Side-chain swaps in a nanobody designed against a TtsA-like glycoside hydrolase

The target was a bacterial TtsA-like protein with a glycoside hydrolase family 108 domain, possibly shown only in part: MADFSQFLPIVLRNEGGWVDNPHDPGGATNKGITFYTFKKYAHLLNMAPTLANLKKMTDEQAGRIYKVEYWDPIFGDEIQYQNLANIFCDFHVNAGYHAIELFVKILNTLGNNYHPSRLTRRIMSSLNDHDSTEVYMEYKSGRISYYRELAQEHPVLRVFLKGWIARVNSFPDVVVPGRTTPACETGN

The starting binder was this nanobody: QLQLQESGPGLVKPSETLSLTCTVSGGSINSRDYAWGWIRQPPGKGLEWIGHIYHDGDTNYNPSLENRVTISVDTSKNQFSLKLSSVTAADTAVYYCARLLKFNIRRLVIDVRGQGTLVTVSS

The site took in the target's loop from Pro22 to Gly27, helical residues including Glu15, Tyr36, Asn94, Tyr97 and His98, and a largely hydrophobic patch of Val156, Leu157, Phe160 and Trp164 beside His154. The nanobody met it with all three CDRs and some framework. Numbering is sequential along each chain, not by an antibody scheme.

All structures and outcomes here were computed by a prediction model, so real binding may differ. Each candidate was made from the best design so far, called the reference, and compared with it.

R32L, in CDR1, ranked worse than the starting design. Both arginine and leucine lay against the target's Tyr97, so no lost contact explains the result. Arginine's reach or charge may have mattered.

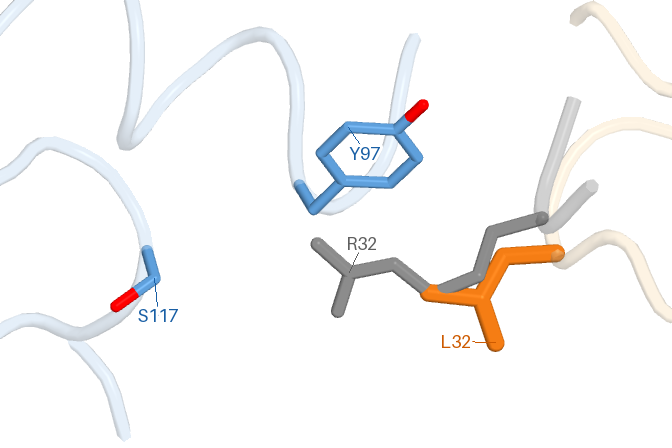
R32L beside the target's Tyr97 and Ser117, with the old side chain gray, the new one orange and target residues blue. The close-ups each come from a single predicted structure, whose polar contacts are dashed; only those that persist from model to model count as bonds in the text.

F103Y, in CDR3, left predicted binding about the same and was not kept. Either ring rested on the target's Leu157, Phe160 and Trp164, while the binder's Asn104 went from touching the target's Asn94 to hydrogen bonding with it. The patch apparently tolerated an added hydroxyl without rewarding it.

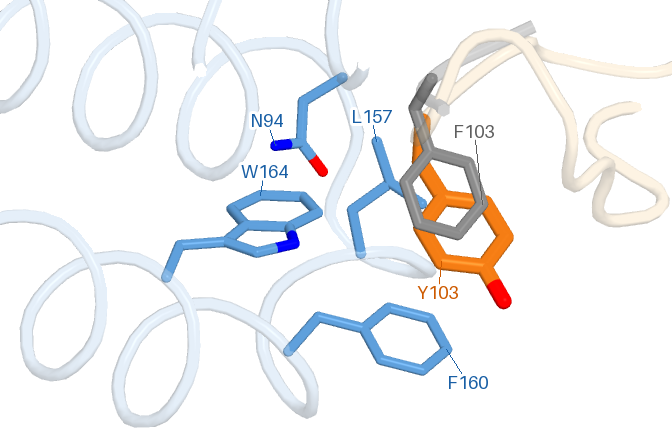
F103Y with the target's Asn94, Leu157, Phe160 and Trp164.

D111L, further along CDR3, ranked about level, leaving the reference unchanged. Aspartate had only grazed the target's His154 and Val156, whereas leucine settled against His154 and Leu157. However, the binder's Leu101 lost His154 and its Phe103 lost Leu157, so the swap may simply have redistributed the packing.

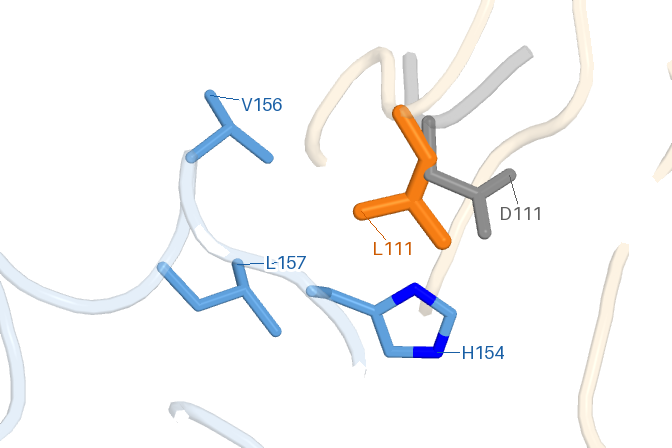
D111L with the target's His154, Val156 and Leu157.

L101V, also in CDR3, was predicted to boost binding and became the reference. Valine kept leucine's contacts with the target's His154 and Leu157. Elsewhere, the binder's Tyr34 gained a hydrogen bond to His154, its Trp49 gained one to the backbone of the target's Pro25, and its Leu100 came against that proline. The shorter side chain perhaps let the surrounding interface seat more closely.

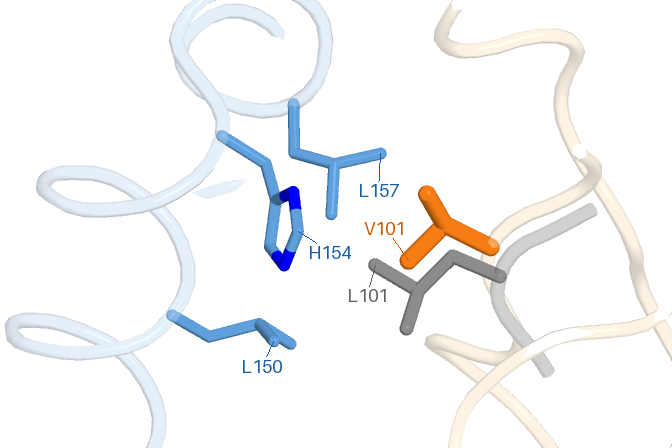
L101V with the target's Leu150, His154 and Leu157.

With D33P in CDR1, the nanobody was far less likely to bind, by the model. Aspartate had hydrogen bonded to the target's Tyr97 and His98, and the proline version could not be placed reliably on the target. Proline cannot make those side-chain bonds and also constrains the backbone, so either effect could have been responsible.

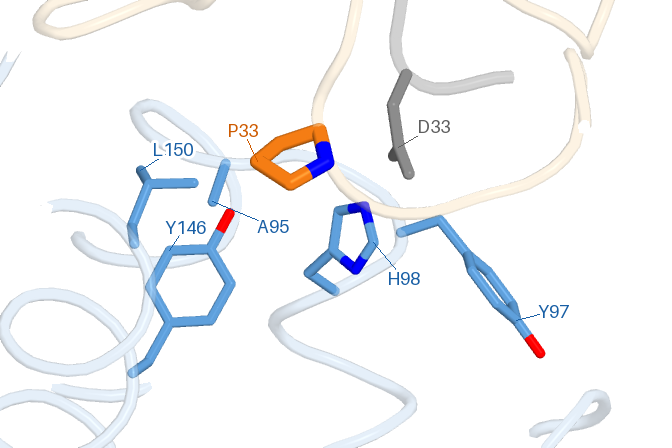
D33P with the target's Ala95, Tyr97 and His98.

D111G was predicted to diminish binding. In this reference, the binder's Asp111 hydrogen bonded to the target's His154, while glycine made no lasting contact. Since leucine had been tolerated, albeit before L101V, the position seemed to need a side chain that reached the target more than it needed a charge. Glycine may also have loosened CDR3.

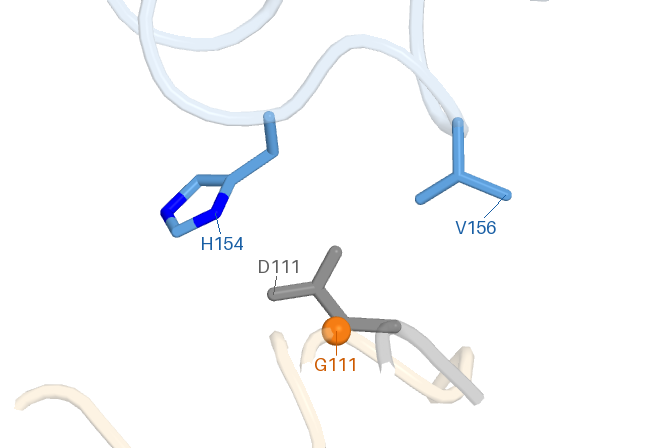
D111G with the target's His154 and Val156.

A candidate combining R106L and I110A in CDR3 ranked worse. The binder's Arg106 had formed a salt bridge with the target's Glu15, hydrogen bonded to the backbones of Gly32 and Val93, and touched Thr34. Leucine retained only Thr34. Position 110 merely brushed the target's Val156 before and after. The lost polar contacts are a plausible cause, but the swaps were not separated, and Ile110 could have supported the loop itself.

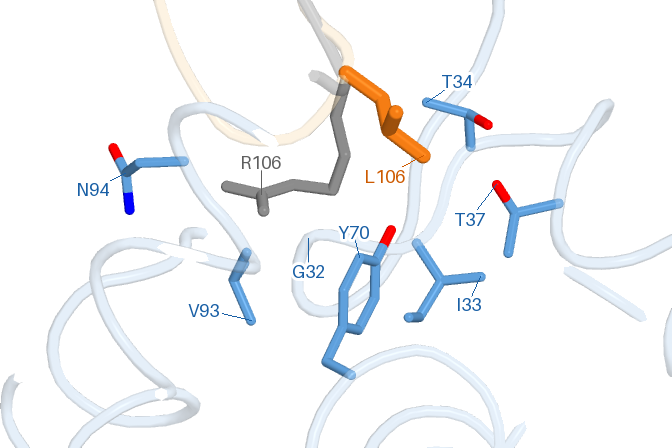
R106L with the target's Gly32, Thr34, Val93 and Asn94.

Y34K, back in CDR1, ranked far worse. Tyrosine had both leaned on the target's His154 and hydrogen bonded to it, and with lysine the model found no convincing arrangement of the complex. A flexible, positively charged chain was probably a poor substitute for a flat ring carrying a hydroxyl.

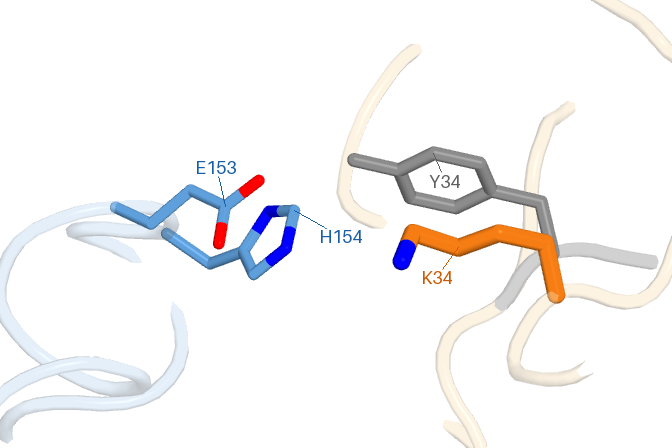
Y34K with the target's Glu153 and His154.

Together, N60D in CDR2 and K102R in CDR3 made binding more likely, by the model, and both joined L101V in the reference. Position 60 stayed against the target's Tyr36. Lysine at 102 had held no consistent contact, while arginine lightly touched the target's Asn94, Ala95, Leu150 and Leu157. The binder's Trp49 and His52 also gained packing on the target's Gly26 and Pro25, respectively, although its Phe103 and Val109 left Leu157. With such scattered changes, neither swap can be credited alone.

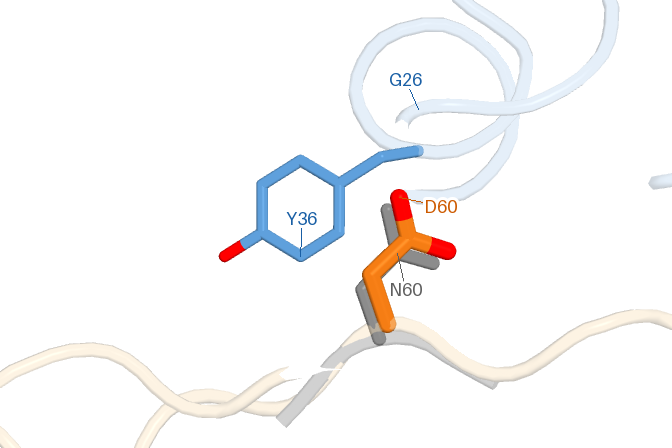
N60D with the target's Gly26 and Tyr36.

I105A, in CDR3, ranked better and was carried forward too. Isoleucine had pressed against the target's Tyr70 and Val93 while its backbone hydrogen bonded to that of Asn94. Alanine gave up the packing but made backbone hydrogen bonds with both Val93 and Asn94. Removing bulk likely let the two main chains pair more fully, a reminder that a large hydrophobic side chain can touch the target and still be in the way.

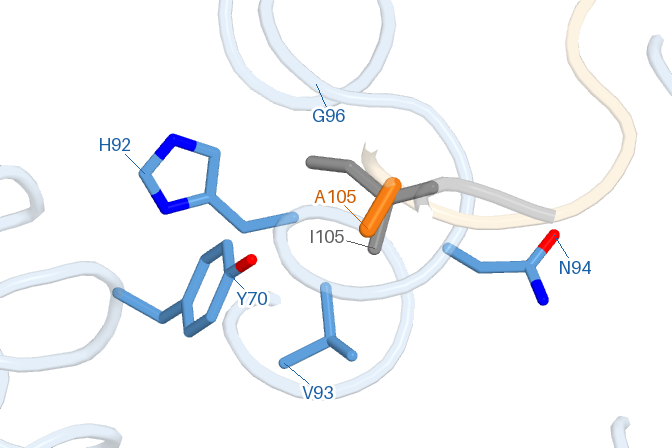
I105A with the target's Tyr70, Val93 and Asn94.

Pairing D60A with F103Y diminished predicted binding. Alanine still touched the target's Tyr36, and tyrosine kept the contact with Phe160 while adding a backbone hydrogen bond to Trp164. Meanwhile, the binder's Leu100 left the target's Pro25, and its Arg106 ended up near the target's Lys40, another positive charge. The earlier neutral result for F103Y casts some suspicion on D60A, but the reference had changed since then, so the cause remained open.

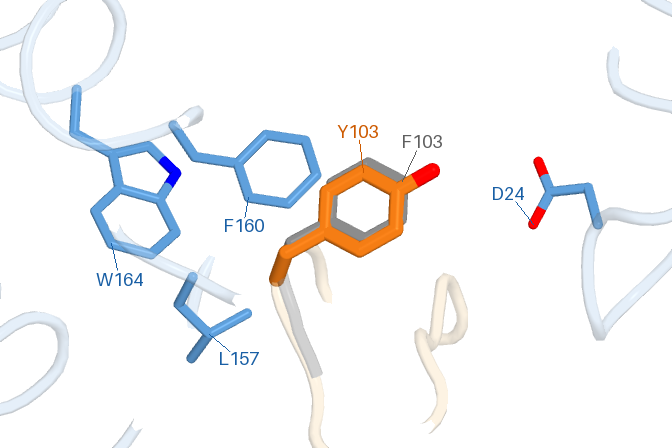
F103Y with the target's Asp24, Leu157, Phe160 and Trp164.

R106G made little difference to the ranking and was not adopted. By now the binder's Arg106 lay against the target's Tyr36 and no longer bridged to Glu15, which instead hydrogen bonded to the binder's Asn104. Glycine only skimmed the target's Thr34. Whatever arginine had contributed earlier, it seemed dispensable here, which shows why a residue's role is worth rechecking after its neighbours change.

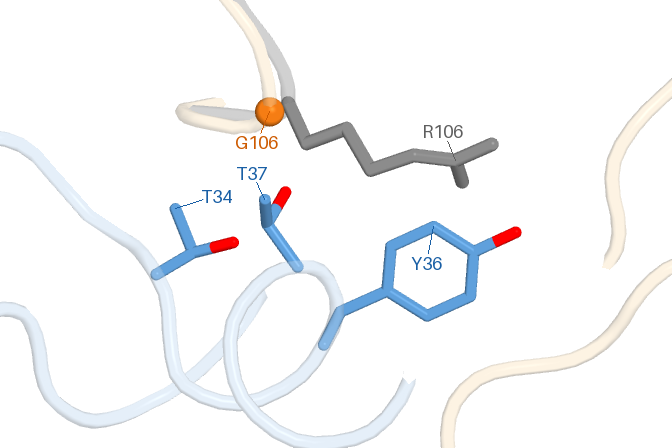
R106G with the target's Thr34, Tyr36 and Thr37.

F103Q was predicted to diminish binding sharply. Glutamine still reached the target's Phe160 and added a backbone hydrogen bond to Trp164, but the binder's Arg102 lost its contact with the target's Ala95, and its Asn104 lost the bond to Glu15. Given that tyrosine alone had been tolerated, this hydrophobic patch probably favored an aromatic ring over a polar amide.

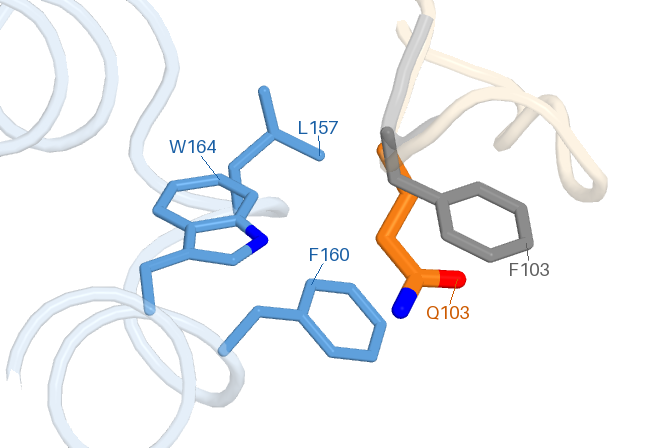
F103Q with the target's Leu157, Phe160 and Trp164.

The candidate carrying D33W was much less likely to bind, by the model. Where aspartate had hydrogen bonded to the target's Tyr97 and His98, tryptophan yielded no dependable placement. With two very different replacements faring so poorly, the simplest reading is that this spot needed a small hydrogen bond acceptor.

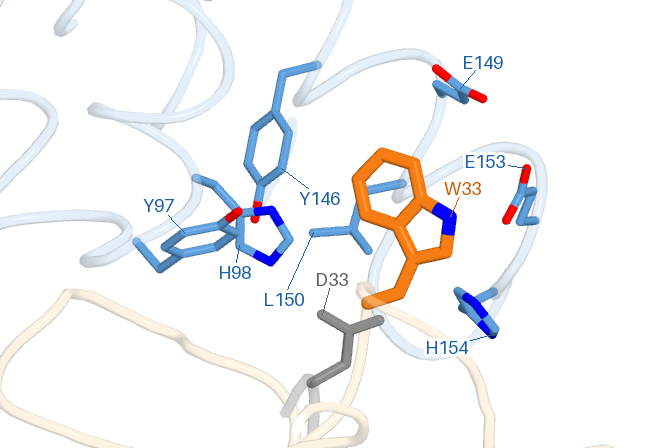
D33W with the target's Tyr97, His98, Tyr146 and Leu150.

L100R, in CDR3, ranked far below the reference. Leucine had sat against the target's Pro25, whereas arginine formed a salt bridge with neighbouring Asp24. The binder's Asp60 also gained a bridge to the target's Lys39, but its Arg32 lost one to Glu101 and its Trp49 lost contact with Gly27. New charge pairs apparently could not make up for disturbing the nonpolar fit around the proline.

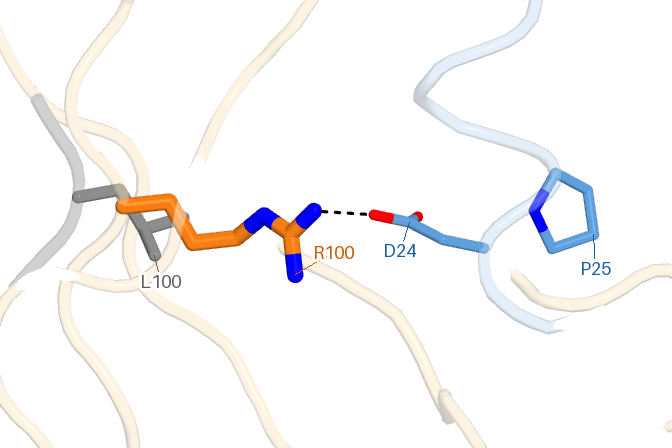
L100R with the target's Asp24 and Pro25.

The best design overall carried N60D, L101V, K102R and I105A. It ranked far better than the start and had a confidently predicted interface.

Its sequence was: QLQLQESGPGLVKPSETLSLTCTVSGGSINSRDYAWGWIRQPPGKGLEWIGHIYHDGDTDYNPSLENRVTISVDTSKNQFSLKLSSVTAADTAVYYCARLVRFNARRLVIDVRGQGTLVTVSS

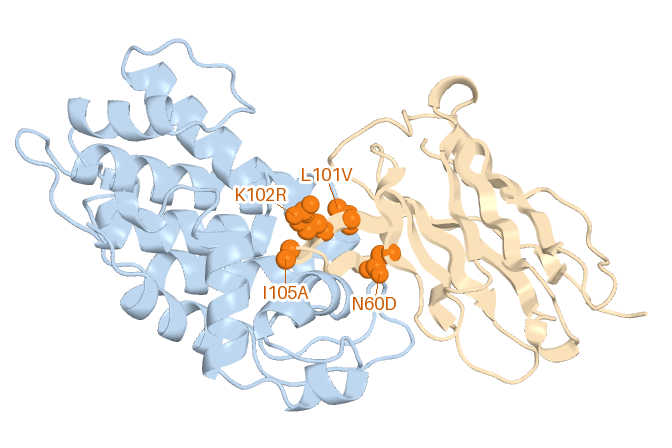
The final complex, with the target pale blue, the binder pale orange and the side chains changed from the start as orange spheres.

For this target, the predictions favored a CDR1 with Asp33 hydrogen bonding to the target's Tyr97 and His98, Tyr34 against its His154, and Arg32 reaching its Tyr97 and Glu101. They favored nonpolar cover for the target's Pro25, supplied by the binder's Trp49, Leu100 and Leu108, although only position 100 among these was varied.

In the rest of CDR3, the model preferred a compact hydrophobic residue at 101, an aromatic ring at 103 against the target's Phe160, a small residue at 105 that allowed backbone pairing, and a side chain at 111 able to reach the target's His154. The binder's Asp60 and Arg102 were supported only as a pair, and its Arg106 had become optional. The swaps to avoid, by these predictions, were proline or bulk at 33, lysine at 34, arginine at 100 and glutamine at 103, followed by leucine at 32 and glycine at 111.